How an antibody reads a charged, helical surface on a DUF503 protein

How does an antibody hold a surface that is mostly charge? The target is a DUF503 domain-containing protein from Bacillota, and the site lies mainly along its helices. Arginines stand beside acidic residues, tyrosines lie among them, and a nearby loop adds a proline. A binder must pair those charges and still find something flat or greasy to rest against. The complexes discussed here are computer models, and every verdict on binding is likewise calculated from them, not measured at the bench.

Target sequence: MFIYLLEVELLLEDCYSLKDKRRIIRSILDYARNQLKISSCEISNHDTYNLTRLGFVTISNQRNLAKDMLEQWLERIISYYPVQLQHYIIEER

Starting antibody, heavy then light chain: VH: QVQLVQSGAEVKKPGASVKLSCKASGYDFSDDYINWVRQAPGQGLEWIGRILPGIGYASYAQKFQGRATLTADESTSTAYMELSSLRSEDTAVYFCARSPIYPFLPDSGYWGQGTLVTVSS VL: DIQMTQSPSSLSASVGDRVTITCRASQSVSSYLNWYQQKPGKAPKLLIYAASSLESGVPSRFSGSGSGTDFTLTISSLQPEDFATYYCQQSSGKPTTFGQGTKVEIK

Residues are numbered sequentially along each chain as shown. At the start, heavy D31 and D32 pair with target R23. Heavy Y102 and F104 lie over the helix around D30, while light Y32 and S91 meet target R76. That is our first working design. Let us question it.

Q: Heavy P100 makes a backbone hydrogen bond to target Y80, and heavy D107 only grazes that same tyrosine. What follows from the paired mutations heavy P100→I and heavy D107→N?

A: The modelled interaction gets much weaker, and the working design stays as it is. The model offers no reliable placement for either new residue, so there are no new contacts to read. Isoleucine is less rigid than proline, which may unsettle the loop, but asparagine also removes a charge, and the pair cannot be separated.

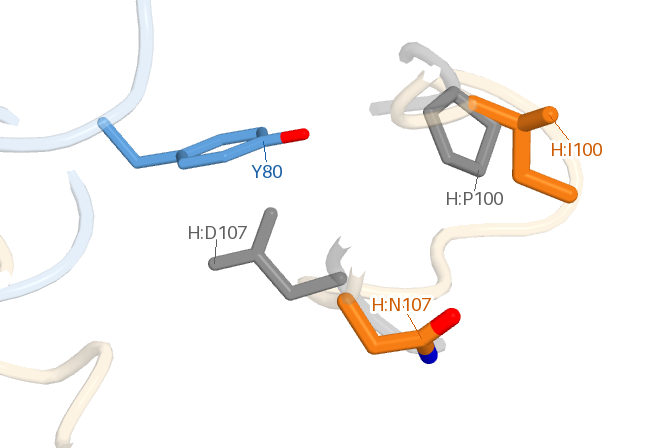
Heavy P100→I and D107→N near target Y80, with old side chains in gray, new ones in orange and the target in blue. These views use one predicted model apiece and draw its polar contacts as dashes; the discussion ignores those that don't recur across predictions.

Q: Light Y32 lies against target Y31 and R76. What does light Y32→Q do there?

A: The predicted binding drops sharply, so the tyrosine is kept. The position of Q32 against the target cannot be trusted in the model. A likely reason is that glutamine, though polar, has no aromatic ring to lay against a tyrosine and an arginine.

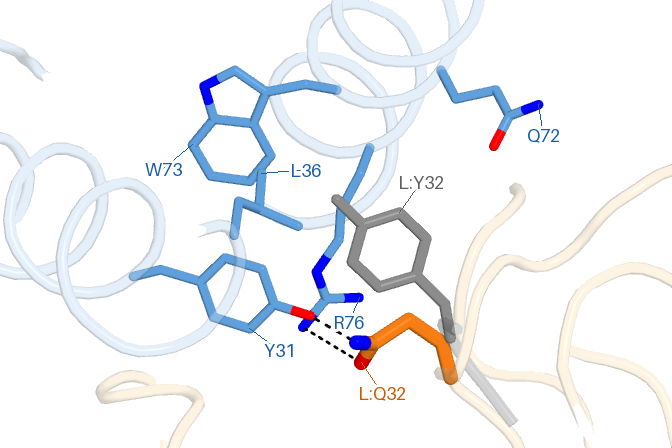
Light Y32→Q, drawn with target Y31, L36, Q72, W73 and R76.

Q: Heavy F104 covers target D30, Y31 and Q35, while light V29 has no steady contact with the target. How does the design respond to heavy F104→K together with light V29→S?

A: It loses a great deal of modelled strength, and neither mutation is carried forward. Once more, the new contacts are too uncertain to describe. Lysine swaps an aromatic ring for a flexible charged chain, which plausibly costs the contact with Y31. Still, V29→S came along with it, so the blame is not proven.

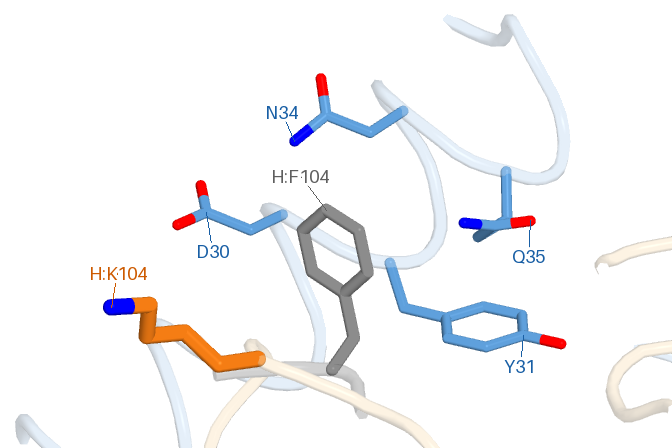
Heavy F104→K laid onto the earlier design's pose, with target D30, Y31, N34 and Q35.

Q: Light S92 brushes target E75, R76 and S79, and light G93 brushes E75 and S79. What do light S92→L and light G93→S change?

A: The modelled interaction gets stronger, and both mutations enter the working design. L92 now rests on Q72, E75 and R76, and S93 settles against E75, while light K94 gives up its contact with S79. Larger side chains probably fill space that the small ones left open, though this result does not say which of the two matters more.

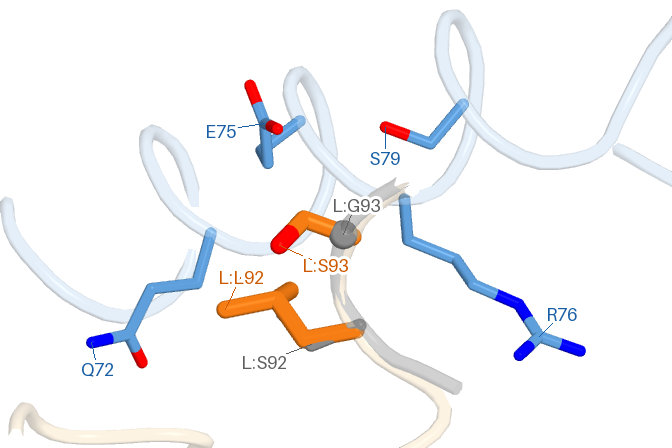
Light S92→L and G93→S, with target Q72, E75, R76 and S79.

Q: Heavy I101 makes a backbone hydrogen bond to target S27 and places its side chain on Y81. What happens with heavy I101→R?

A: The design gets much weaker by prediction, and I101 remains. No dependable contacts can be assigned to R101. Here the mutation stands alone, so the loss belongs to it. Arginine is longer and charged where isoleucine is compact and greasy, and that mismatch is the probable cause.

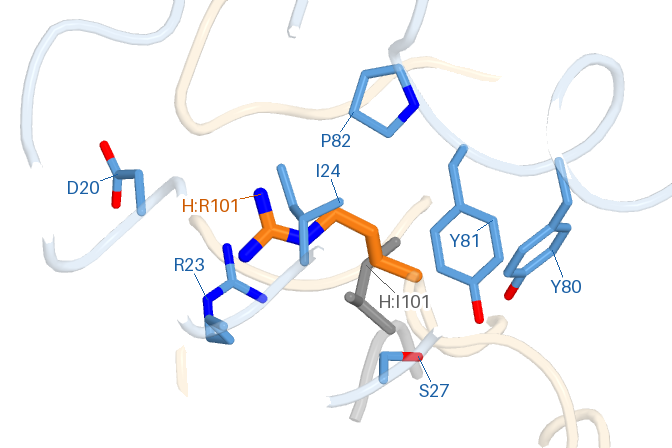
Heavy I101→R laid onto the earlier design's pose, with target D20, R23, I24, S27, Y80, Y81 and P82.

Q: Heavy Y102 touches target R26, S27 and D30 and hydrogen-bonds to D30. Heavy D107 now forms a salt bridge with R76. What do heavy Y102→W and heavy D107→L do together?

A: The predicted interaction falls steeply, and the working design is unchanged. Where W102 and L107 would sit is left unresolved. Leucine cannot pair with the arginine's charge, which may be part of the cost, but the share owed to tryptophan is hidden in this pairing.

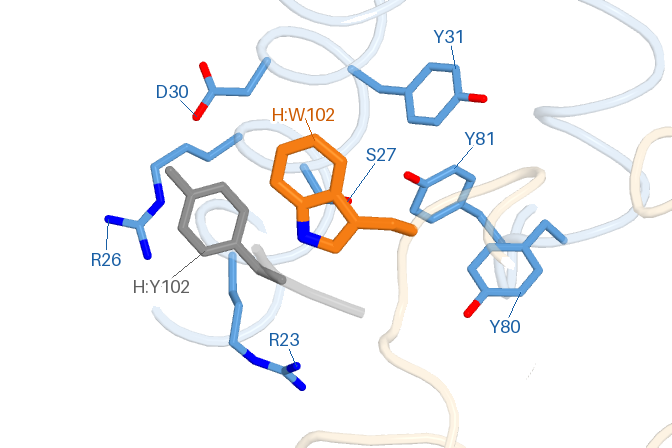
Heavy Y102→W laid onto the earlier design's pose, with target R23, R26, S27, D30, Y31, Y80 and Y81.

Q: Heavy R50 uses its side chain to hydrogen-bond to the backbone of target S79, and it also lies on Y80. Light S91 hydrogen-bonds to R76 through both backbone and side chain. What if we make heavy R50→M and light S91→K?

A: The modelled interaction gets weaker, and both residues revert. M50 still covers Y80 but loses the hydrogen bond. K91 keeps its backbone bond to R76 yet brings a second positive charge close to that arginine. Elsewhere, light K94 regains S79 and heavy F104 loses Y31. Lost polar bonding and like-charge repulsion are both reasonable suspects, and the pair leaves them tangled.

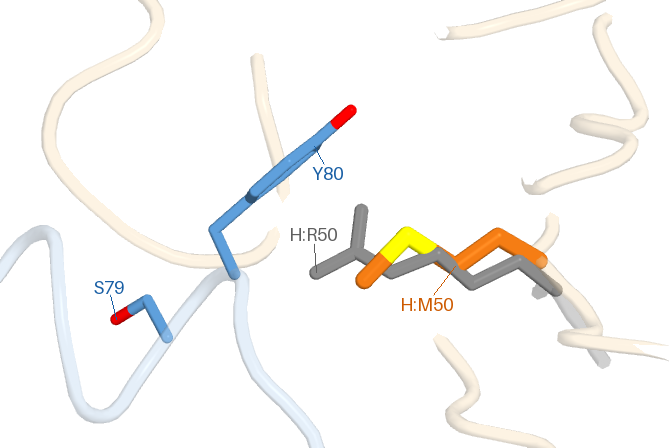
Heavy R50→M, with target S79 and Y80.

Q: Return to heavy Y102, with its contacts to target R26, S27 and D30 and its hydrogen bond to D30. What does heavy Y102→L do on its own?

A: It weakens the predicted binding, and tyrosine stays. L102 reaches only S27, and heavy F104 also loses its contact with Y31. Leucine has neither the ring nor the hydroxyl of tyrosine, so it probably cannot replace what Y102 gives at R26 and D30.

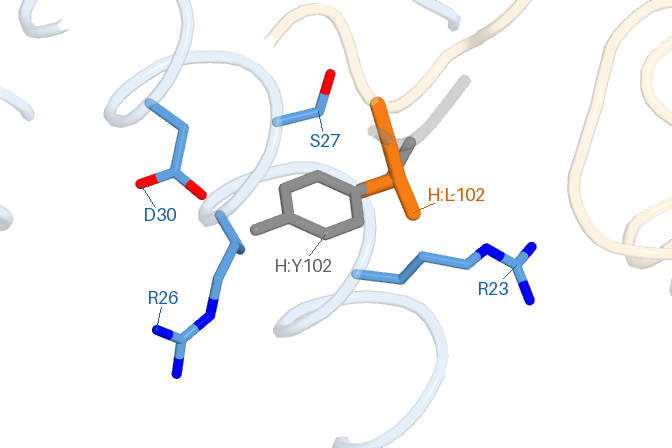
Heavy Y102→L, with target R23, R26, S27 and D30.

Q: Heavy Y57 lies over target E13 and P82. How much changes with heavy Y57→S?

A: Very little: the modelled interaction holds about level, and the mutation is not adopted. S57 gives up the packing but hydrogen-bonds to E13. Heavy I101 also gains I24, and heavy Y102 gains R23. These new contacts may offset the lost tyrosine surface.

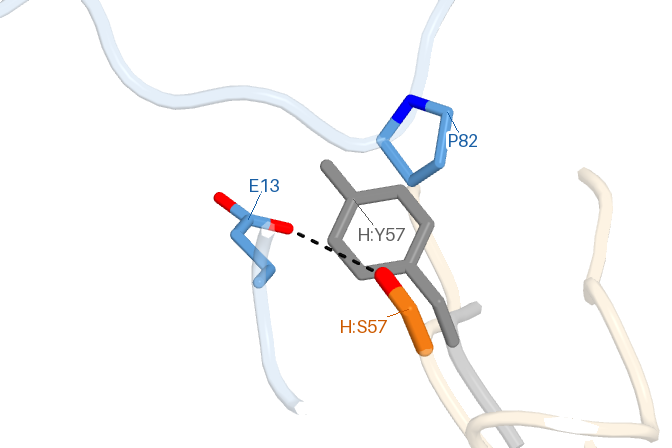
Heavy Y57→S, with target E13 and P82.

Q: Suppose the same Y57, on target E13 and P82, keeps its ring but loses its hydroxyl, while Y102, bonded to D30, becomes a larger aromatic. What do heavy Y57→F and heavy Y102→W give?

A: A weaker modelled interaction, so neither is kept. F57 holds on to both E13 and P82. W102 still meets R26 and S27 but loses D30 altogether, while light S30 picks up a hydrogen bond to Q72. The missing hydroxyl at 102 is the likelier weakness, although two mutations were made.

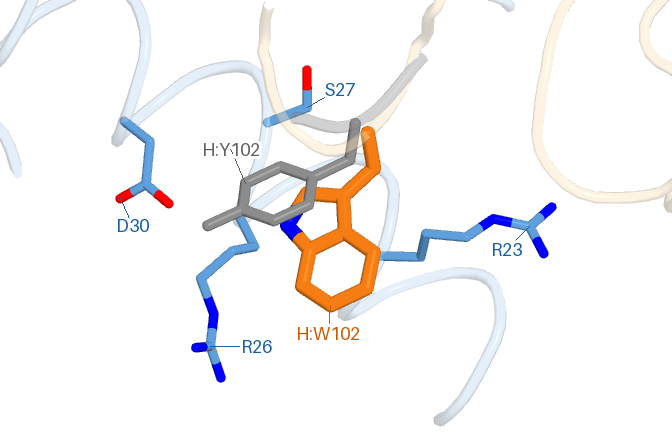
Heavy Y102→W, with target R23, R26, S27 and D30.

Q: Heavy A58 has no steady contact with the target. Can heavy A58→T matter?

A: The predicted interaction gets stronger, and T58 joins the working design. Yet T58 makes no steady contact either. Heavy I101 gains I24 and heavy Y102 gains R23, but Y57→S brought those same gains without an improvement. The contacts therefore do not explain this result.

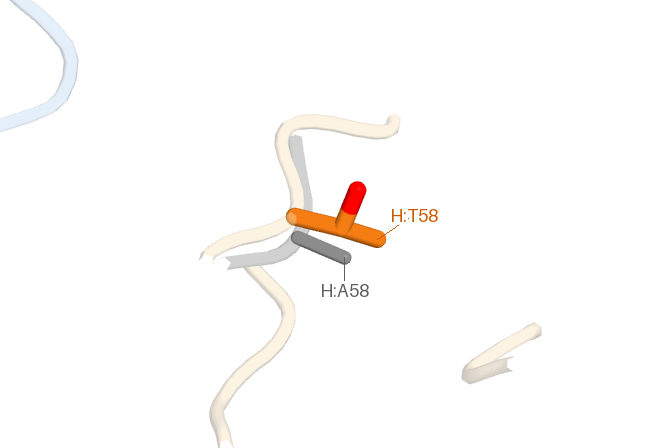
Heavy A58→T, with no target residue close enough to be drawn.

Q: Light L92 rests on target Q72, E75 and R76. What if light L92→S restores the original serine while S93 stays?

A: The modelled interaction gets weaker, and leucine is retained. S92 merely skims E75, R76 and S79. Heavy D107 loses its salt bridge with R76, while heavy L52 gains P82. This single mutation shows that L92 matters in its own right, probably through the bulk that serine lacks.

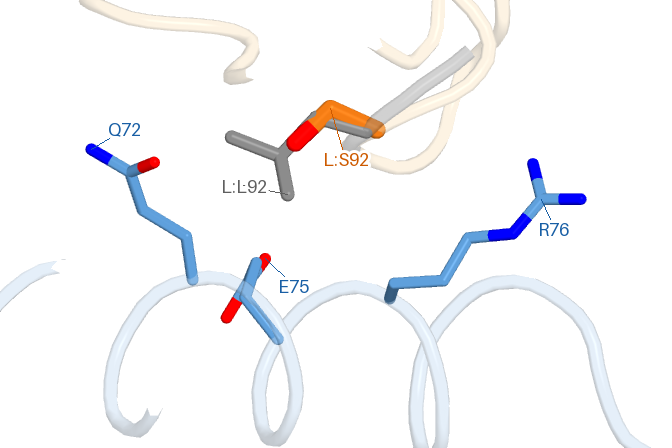
Light L92→S, with target Q72, E75 and R76.

Q: Could a big aromatic nearby make up for that serine? Light T96 has no steady target contact, and L92 covers Q72, E75 and R76. Consider light L92→S with light T96→W.

A: The design is again weaker by prediction than the working design, which does not change. W96 does reach Y80, and heavy R50 gains a hydrogen bond to the backbone of Y80. But S92 loses its packing, heavy D107 loses R76, and light S30 loses its contact with Q72. New aromatic surface at Y80 apparently does not repay those losses.

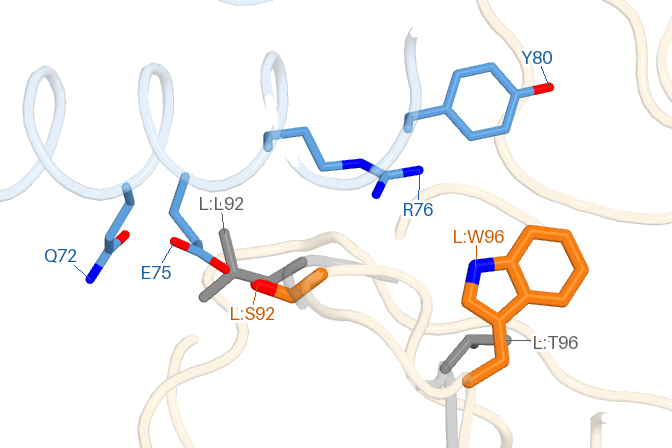
Light L92→S and T96→W, with target Q72, E75, R76 and Y80.

Q: Heavy D32 forms a salt bridge with target R23. What happens when heavy D32→Q removes the charge?

A: The modelled interaction stays about the same, and the aspartate is kept. Q32 finds no steady partner. Neighbouring D31 loses its backbone hydrogen bond and its packing on R23, and I24 passes from heavy I101 to heavy Y102. Perhaps the salt bridge from D31 to R23 supplies enough of the needed charge.

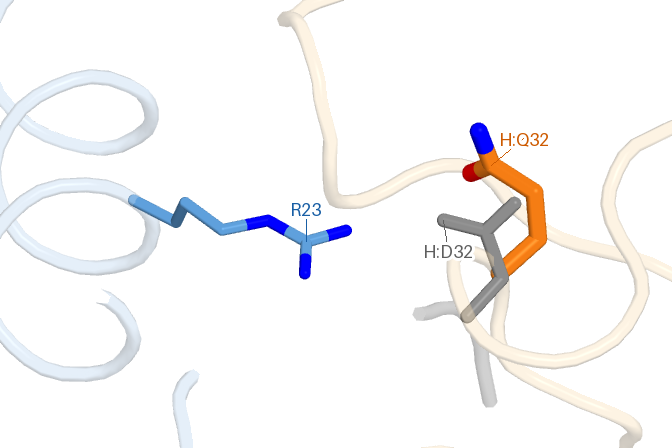
Heavy D32→Q, with target R23.

Q: Heavy R50 hydrogen-bonds to the backbone of target S79 and lies on Y80, and light Y32 covers Y31, Q72 and R76. What do heavy R50→S and light Y32→L bring?

A: A much weaker predicted interaction, and both are dropped. The model cannot place S50 or L32 with any assurance. Serine is too short to stand in for arginine, and leucine lacks an aromatic ring. Either loss could contribute, and this test cannot divide them.

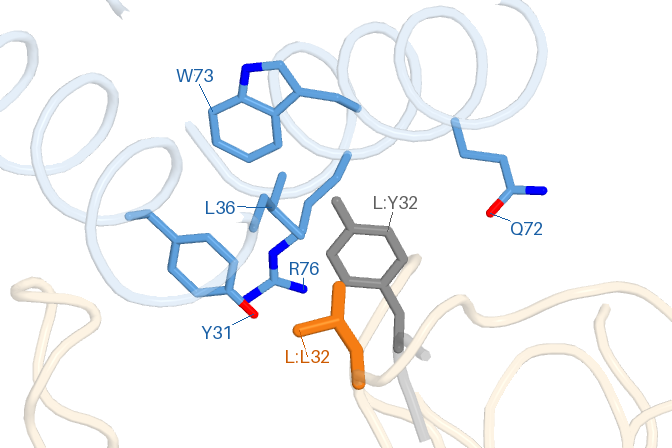
Light Y32→L, with target Y31, L36, Q72, W73 and R76.

The last working design is therefore the best overall. It carries light S92→L, light G93→S and heavy A58→T, and its modelled interaction is far stronger than the starting antibody's, with moderate confidence in the predicted interface.

Final antibody, heavy then light chain: VH: QVQLVQSGAEVKKPGASVKLSCKASGYDFSDDYINWVRQAPGQGLEWIGRILPGIGYTSYAQKFQGRATLTADESTSTAYMELSSLRSEDTAVYFCARSPIYPFLPDSGYWGQGTLVTVSS VL: DIQMTQSPSSLSASVGDRVTITCRASQSVSSYLNWYQQKPGKAPKLLIYAASSLESGVPSRFSGSGSGTDFTLTISSLQPEDFATYYCQQSLSKPTTFGQGTKVEIK

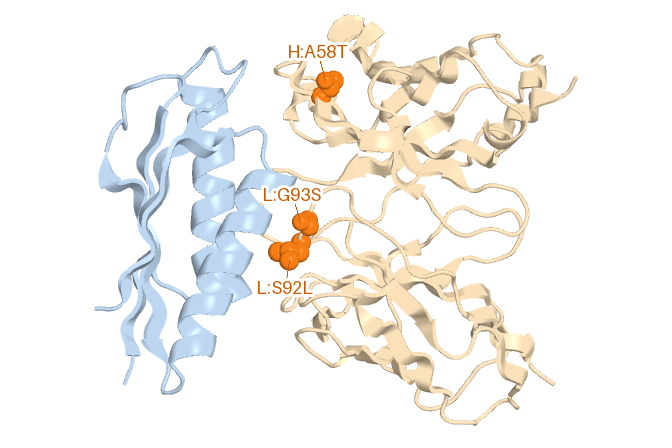
The whole final complex, with the target in pale blue, the antibody in pale orange and the changed side chains as orange spheres.

So what does this target want from a binder? The predictions favor a tyrosine at heavy 102, where the ring meets R26 and the hydroxyl can serve D30: leucine alone weakens it, and tryptophan does no better in either pairing. They favor a compact, greasy residue at heavy 101, not arginine. At light 32 they favor tyrosine against Y31 and R76, since glutamine alone fails badly and leucine fails in company. Light 92 wants leucine's bulk over Q72, E75 and R76. Serine at light 93 touches E75, but its own share is untested.

Other positions deserve softer advice. Aromatic F104, polar, long R50 and acidic D107 on the heavy chain look worth keeping, as does small S91 on the light chain, but each was changed only alongside something else. Heavy 57 and 32 appear more forgiving, and threonine at heavy 58 helps for reasons the contacts do not show. Above all, avoid adding positive charge beside R76, trading away the aromatic rings over the helix, or assuming that a new contact must mean a stronger predicted interaction.